The site on 2,4-dihydroxyhept-2-ene-1,7-dioic acid aldolase from Pseudomonadota posed a mixed chemical problem. Its largely helical surface set arginines, lysines and glutamates among aromatic rings, so a binder had to cover nonpolar patches without stranding charges away from water. All structures and binding outcomes here were computed predictions, and none was measured.

The target sequence: MSLNATAHVPTDTPGRYIGRLCKHFAHKLPVSHDETSGRIEFDGGVCLLKAENQGLSLRVESAREETLERLKQVVASHFERFAWQEALQLDWQ

The starting antibody Fv: VH: QVQLVQSGAEVKKPGASVKVSCKAFGYTFTNHEIHWVRQAPGQGLEWVGWINPDEGLTNYAQKFQGRVTMTRDTSISTAYMELSRLRSDDTAVYYCARFDLLQLSLDIWGQGTMVTVSS VL: DIQMTQSPSSVSASVGDRVTIACRASESIELNLNWYQQRPGKAPQLLIYAISKLQSGVPSRFSGSGSGTDFTLTINSLQPEDFATYYCQQSGSLRLTFGGGTKLEIK

Numbering runs sequentially along each chain, not by an antibody scheme. Binder residues carry VH or VL, and all others belong to the target. Each candidate was made from, and compared with, the best design so far, the incumbent.

## Candidate 1: VH 30 and 102

With VH p.Thr30Ser and VH p.Leu102Val, predicted engagement with the target faded sharply. VH Leu102, in CDR-H3, had nestled against Phe25, Leu29 and Phe42, while VH Thr30 only grazed His24. No reliable pose emerged. Valine may have been too short for that hydrophobic patch, though neither substitution was tested alone.

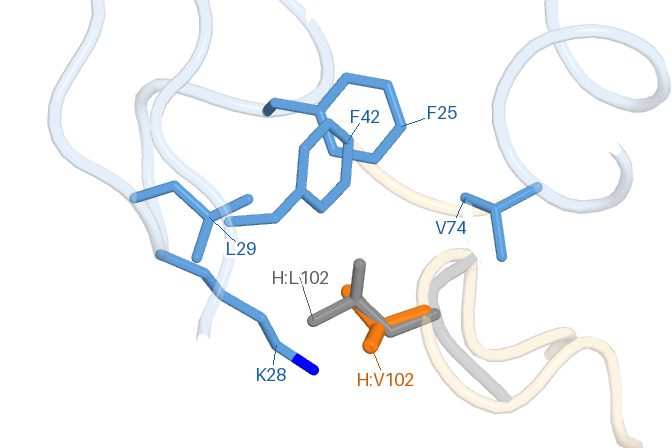
VH p.Leu102Val, old side chain gray and new orange, with target Phe25, Lys28, Leu29, Phe42 and Val74 in blue. Dashes in these pictures mark polar contacts in a single prediction; some don't hold up in repeat predictions, and the text doesn't count them.

## Candidate 2: VH 59 and 100

What VH p.Asn59Leu and VH p.Asp100Ser did, basically, was greatly reduce predicted binding. VH Asn59 had rested on Trp84, and VH Asp100 had formed a salt bridge with Lys28. The candidate could not be placed with confidence, but serine cannot supply that charge, a plausible part of the loss.

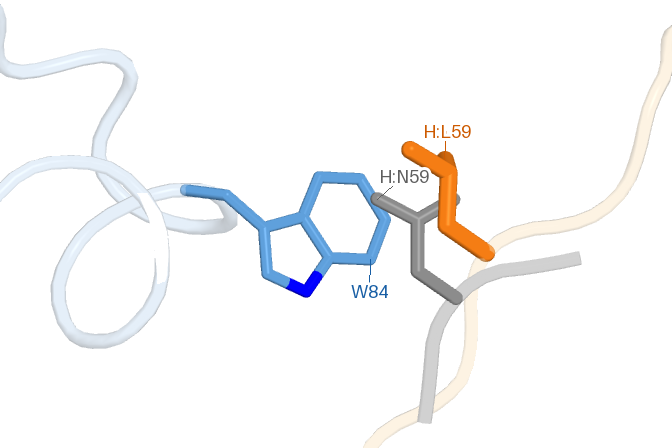
VH p.Asn59Leu beside target Trp84.

## Candidate 3: VH 31 and 54

The next substitutions were VH p.Asn31Arg and VH p.Asp54Glu. The predicted outcome was a steep decline. VH Asn31 had lain against His27, and VH Asp54 had paired with Lys23. The new arrangement was uncertain: arginine may have been unwelcome at this basic edge, or the longer acid may have fitted poorly.

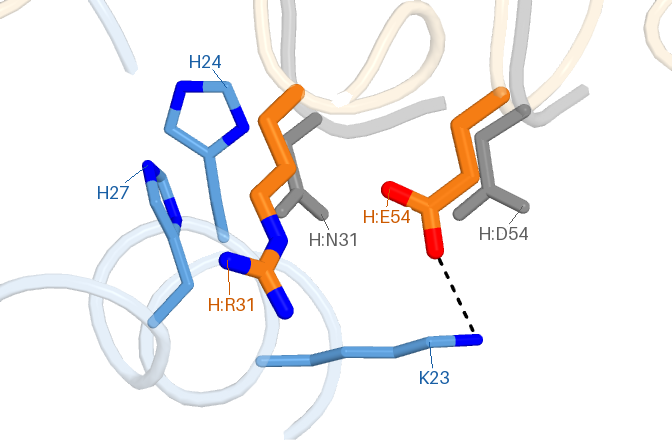
VH p.Asn31Arg and VH p.Asp54Glu with target Lys23, His24 and His27.

## Candidate 4: VH 52 and VL 53

When VH p.Asn52Ser and VL p.Lys53Arg were made, modelled binding went far down. VH Asn52 had only brushed His24 and Phe82, as VL Lys53 had Glu66. No dependable pose remained, and such faint contacts did not explain the loss.

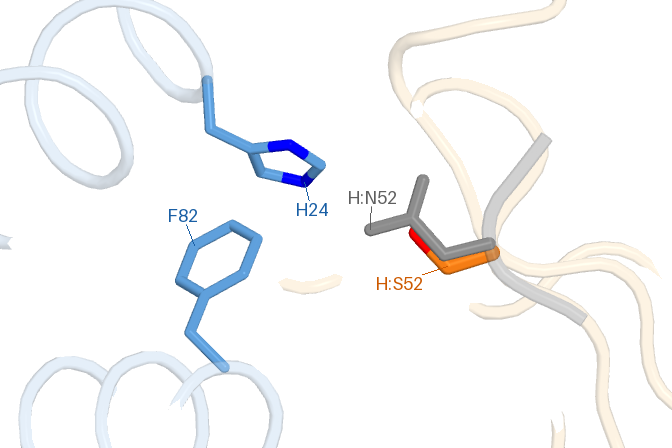
VH p.Asn52Ser near target His24 and Phe82.

## Candidate 5: VH 50 and 102, VL 31

With VH p.Trp50Tyr, VH p.Leu102Ser and VL p.Leu31Asn, predicted engagement weakened severely. The original side chains had covered, respectively, Trp84, the patch around Phe25, and Gln73. No convincing complex was found. Shrinking a ring and exchanging two leucines for polar residues probably gave up too much nonpolar contact.

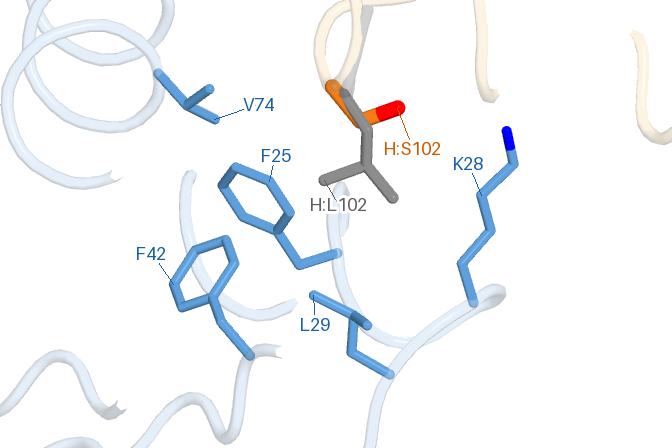
VH p.Leu102Ser, laid onto the earlier design's pose, with target Phe25, Lys28, Leu29, Phe42 and Val74.

## Candidate 6: VH 31 and 101, VL 94

Together, VH p.Asn31Glu, VH p.Leu101Tyr and VL p.Leu94Ile basically left predicted binding as it was. VH Glu31 added a hydrogen bond to His27, and VL Ile94 stayed against Arg81 and Trp84. VH Leu101 had touched His24, Phe25, His27 and His78, whereas tyrosine kept only the packing against His78. Gains and losses may have cancelled, and the incumbent stayed.

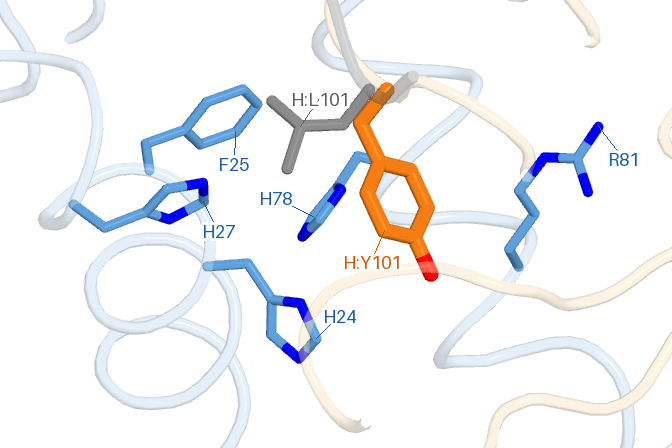
VH p.Leu101Tyr with target His24, Phe25, His27, His78 and Arg81.

## Candidate 7: VH 33 and 58

This candidate carried VH p.Glu33Asn and VH p.Thr58Val. The result was a large decline in computed binding. VH Glu33 had formed a salt bridge with Arg81, while VH Thr58 had hydrogen-bonded to Trp84 through its backbone, which valine could also do. That made the lost charge the likelier cause, although there was no trustworthy pose to inspect.

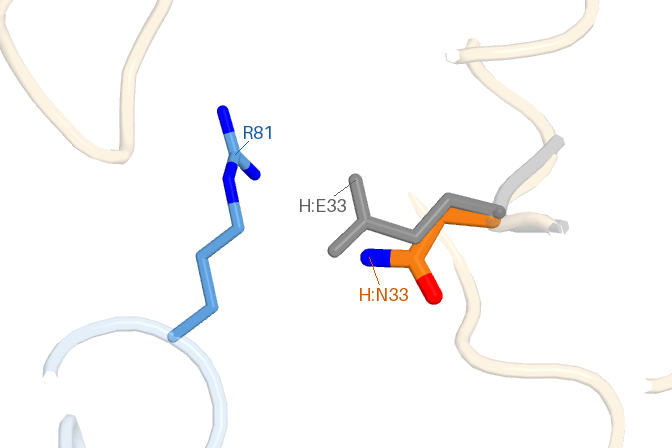
VH p.Glu33Asn, laid onto the earlier design's pose, beside target Arg81.

## Candidate 8: VH 32, 33 and 101

Once VH p.His32Met, VH p.Glu33Tyr and VH p.Leu101Thr were made, predicted binding dropped steeply. VH His32 had skimmed His27 and Lys28, and VH Leu101 had sat among the rings around His78. The pose was unresolved. Removing the acid facing Arg81 was again a suspect, but was not isolated.

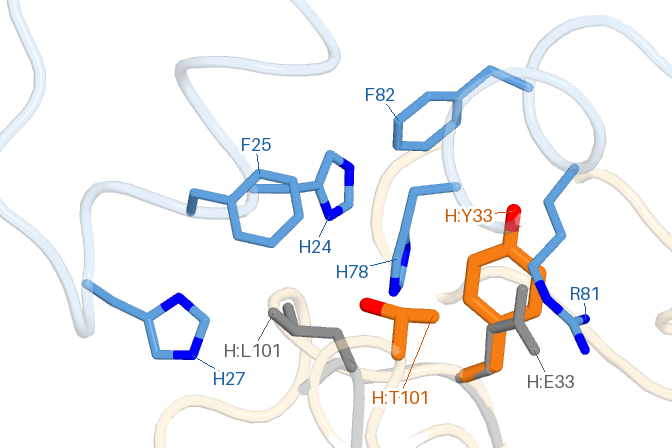
VH p.Leu101Thr and VH p.Glu33Tyr, laid onto the earlier design's pose, with target His24, Phe25, His27, His78, Arg81 and Phe82.

## Candidate 9: VH 104, VL 49 and 94

With VH p.Leu104Asn, VL p.Tyr49Trp and VL p.Leu94Glu, modelled engagement faded drastically. VH Leu104 had covered Val74 and Ser77, VL Leu94 had leaned on Arg81 and Trp84, and framework VL Tyr49 had scarcely reached Arg70. Without a reliable pose, I could only infer that polar groups replaced the leucines poorly or that tryptophan crowded its neighbours.

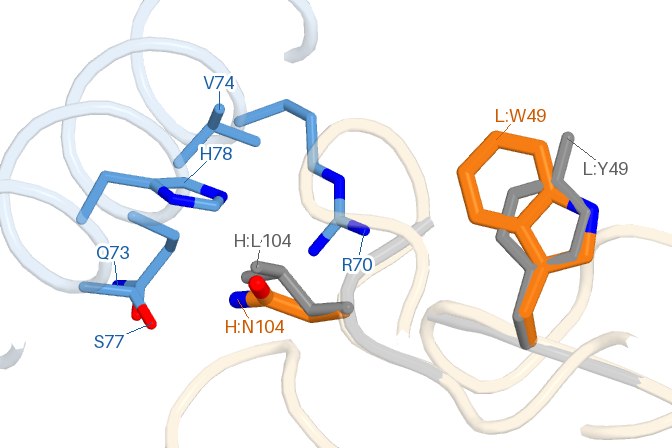
VH p.Leu104Asn and VL p.Tyr49Trp, laid onto the earlier design's pose, with target Arg70, Gln73, Val74, Ser77 and His78.

## Candidate 10: VH 31 and VL 30

What VH p.Asn31His and VL p.Glu30Val did was boost predicted binding. VH His31 kept the packing against His27 and added a hydrogen bond. VL Val30 gave up glutamate's hydrogen bond to Gln73 but lay against both Gln73 and Glu69, and VL Leu31 gained contact with Arg70. Removing an acid near Glu69 may have eased repulsion. Both substitutions passed into the new incumbent, their separate contributions unknown.

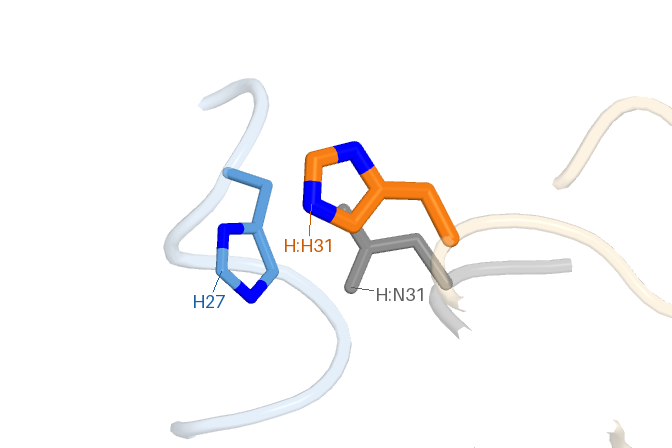
VH p.Asn31His beside target His27.

## Candidate 11: VH 58, 100 and 101

The binder next received VH p.Thr58Val, VH p.Asp100Glu and VH p.Leu101Gly. The predicted outcome was an improvement. VH Val58 preserved the backbone bond to Trp84, and VH Glu100 the salt bridge to Lys28. VH Gly101 surrendered leucine's packing against His24, Phe25 and His78, yet VH Leu102 gained contact with Lys28 and VH Leu104 with Gln73. Glycine perhaps let CDR-H3 settle differently, though no substitution could be credited alone. All three were carried forward.

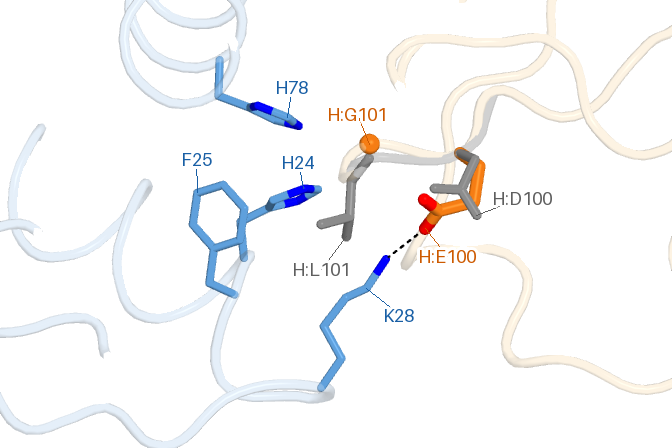
VH p.Leu101Gly and VH p.Asp100Glu with target His24, Phe25, Lys28 and His78.

## Candidate 12: VH 32 and 99

When VH p.His32Asp and VH p.Phe99Glu were made, predicted binding stayed roughly put. VH Asp32 turned a glancing contact with Lys28 into a salt bridge, and VH Glu99 replaced ring packing against Arg81 with another. Elsewhere, VH Trp50 lost Trp84 and VH Leu57 lost Gln85, possibly offsetting the new ion pairs. Neither substitution was kept.

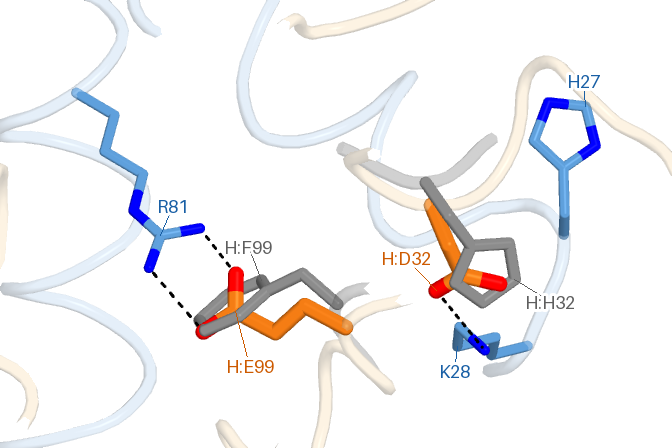
VH p.Phe99Glu and VH p.His32Asp with target His27, Lys28 and Arg81.

## Candidate 13: VH 35, 57 and 99

With VH p.His35Trp, VH p.Leu57Trp and VH p.Phe99Arg, computed engagement fell away sharply. VH position 35 still hardly reached Arg81. VH Trp57 kept Phe82 but traded Trp84 and Gln85 for Arg20, and the VH Val58 backbone bond to Trp84 disappeared. VH Arg99 put a positive charge against Arg81 where a neutral ring had been. Both repulsion and the looser hold on Trp84 probably contributed.

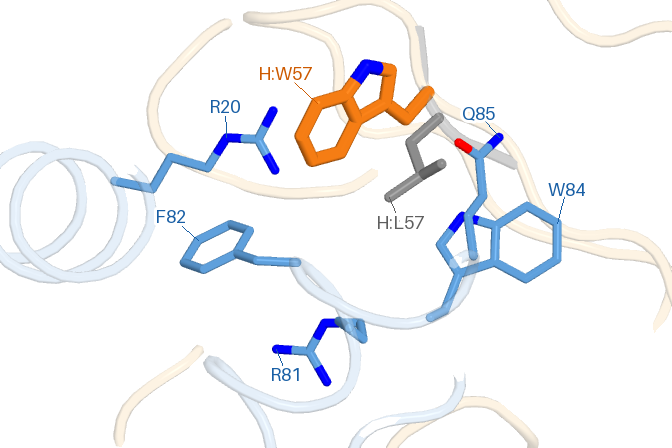
VH p.Leu57Trp with target Arg20, Arg81, Phe82, Trp84 and Gln85.

## Candidate 14: VH 100 and 104

The effect of VH p.Glu100Ala and VH p.Leu104Gln was to reduce predicted binding greatly. Alanine lost the Lys28 salt bridge and found no stable partner. Glutamine hydrogen-bonded to Ser77 but forfeited leucine's packing across Gln73, Val74 and Ser77, while VH Gln103 lost its backbone bond to Arg70. The new polar contact was apparently poor compensation.

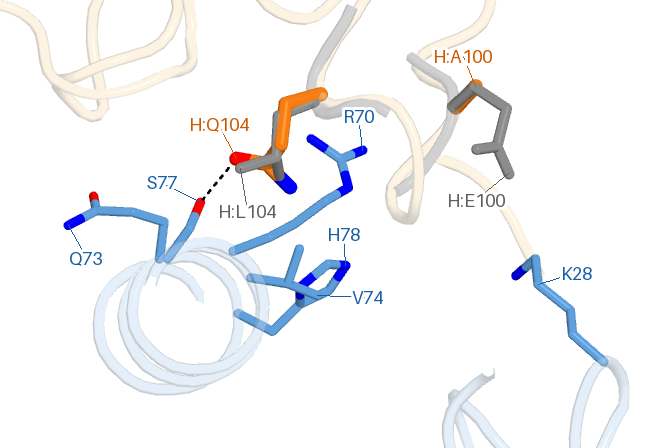
VH p.Leu104Gln and VH p.Glu100Ala with target Lys28, Arg70, Gln73, Val74, Ser77 and His78.

## Candidate 15: VH 52, 55 and 57

CDR-H2 received VH p.Asn52Tyr, VH p.Glu55Trp and VH p.Leu57Tyr. The outcome was a large decline in modelled binding. Each ring found partners: VH Tyr52 met His24 and Phe82, VH Trp55 met Arg20 and Phe82, and VH Tyr57 hydrogen-bonded to Arg20. However, the Arg20 salt bridge was gone, and VH positions 50, 57 and 59 all let go of Trp84, which likely outweighed those gains.

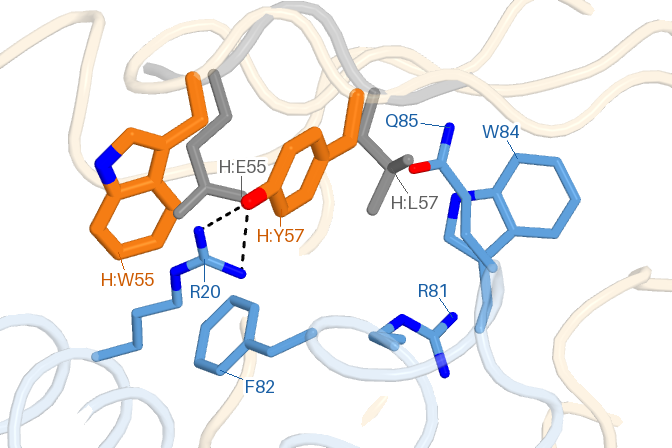
VH p.Leu57Tyr and VH p.Glu55Trp with target Arg20, Arg81, Phe82, Trp84 and Gln85.

## Candidate 16: VH 31, VL 30 and 32

After VH p.His31Asn, VL p.Val30Gly and VL p.Asn32Ser, predicted binding stayed about level. Asparagine lay against His27 as histidine had. Glycine shed valine's packing against Glu69 and Gln73, and serine kept a hydrogen bond to Gln73 but not Arg70. New backbone bonds, from VH Gly101 to His78 and VL Leu31 to Gln73, may have compensated. The incumbent was retained.

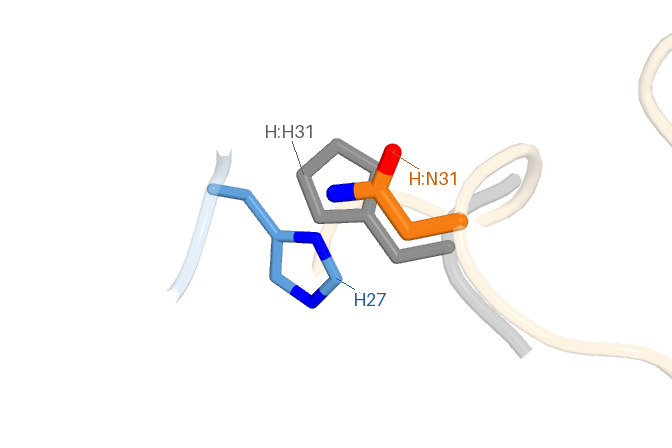
VH p.His31Asn beside target His27.

## Candidate 17: VH 99 and VL 49

With VH p.Phe99Arg and VL p.Tyr49Gln, predicted engagement faded severely. VH Arg99 gained a hydrogen bond to Ser77 but again brought like charge close to Arg81. VL Gln49 lost tyrosine's faint contact with Arg70, and the salt bridge from VL Lys53 to Glu66 also vanished. Repulsion was a reasonable reading, since the candidate with glutamate at VH 99 had held level, though arginine was never tried alone.

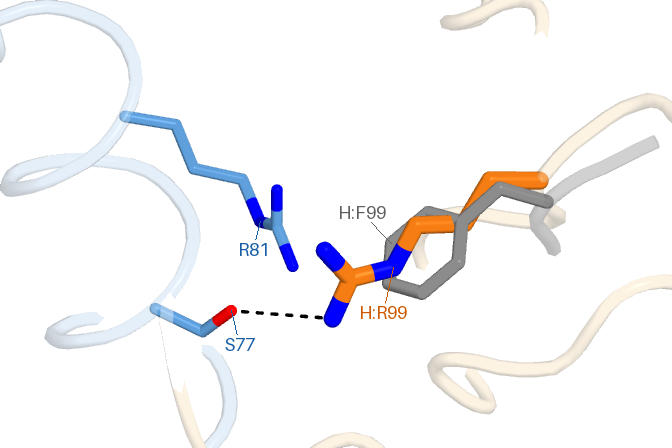
VH p.Phe99Arg with target Ser77 and Arg81.

## The overall design

Candidate 11 was the best overall, predicted to bind far better than the start and modelled with a confident interface. It carried VH p.Asn31His, VH p.Thr58Val, VH p.Asp100Glu, VH p.Leu101Gly and VL p.Glu30Val.

Its sequence: VH: QVQLVQSGAEVKKPGASVKVSCKAFGYTFTHHEIHWVRQAPGQGLEWVGWINPDEGLVNYAQKFQGRVTMTRDTSISTAYMELSRLRSDDTAVYYCARFEGLQLSLDIWGQGTMVTVSS VL: DIQMTQSPSSVSASVGDRVTIACRASESIVLNLNWYQQRPGKAPQLLIYAISKLQSGVPSRFSGSGSGTDFTLTINSLQPEDFATYYCQQSGSLRLTFGGGTKLEIK

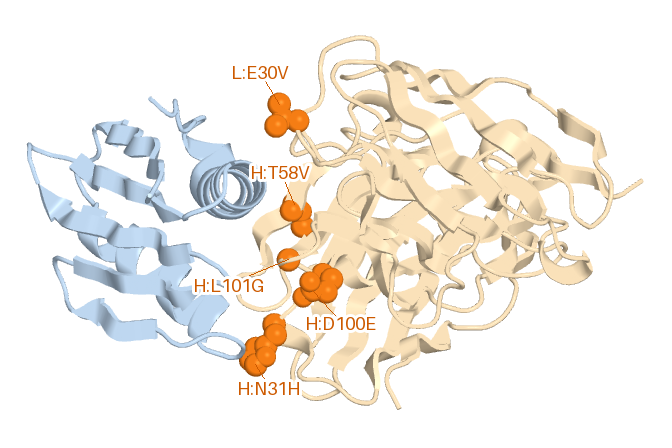
The whole final complex, target pale blue and binder pale orange, with side chains that differ from the start as orange spheres.

Because substitutions always came in groups, the preferences at single positions remained inferences. The predictions favored acids facing the target's basic residues: VH Glu33 at Arg81, VH Asp54 at Lys23, VH Glu55 at Arg20, and aspartate or glutamate at VH 100 for Lys28. They also favored nonpolar cover, with VH Leu102 on Phe25 and Phe42, VH Leu104 over Val74, and VH Trp50, VH Leu57 and leucine or isoleucine at VL 94 around Trp84. There was more latitude at VH 31, VL 30 and VH 101, the last needing no side chain at all.

On the same evidence, the things to avoid were arginine at VH 99 beside Arg81, loss of the paired acids, polar replacements for VH Leu102 and VH Leu104, and bulky rings at VH 57 that gained Arg20 at the expense of Trp84.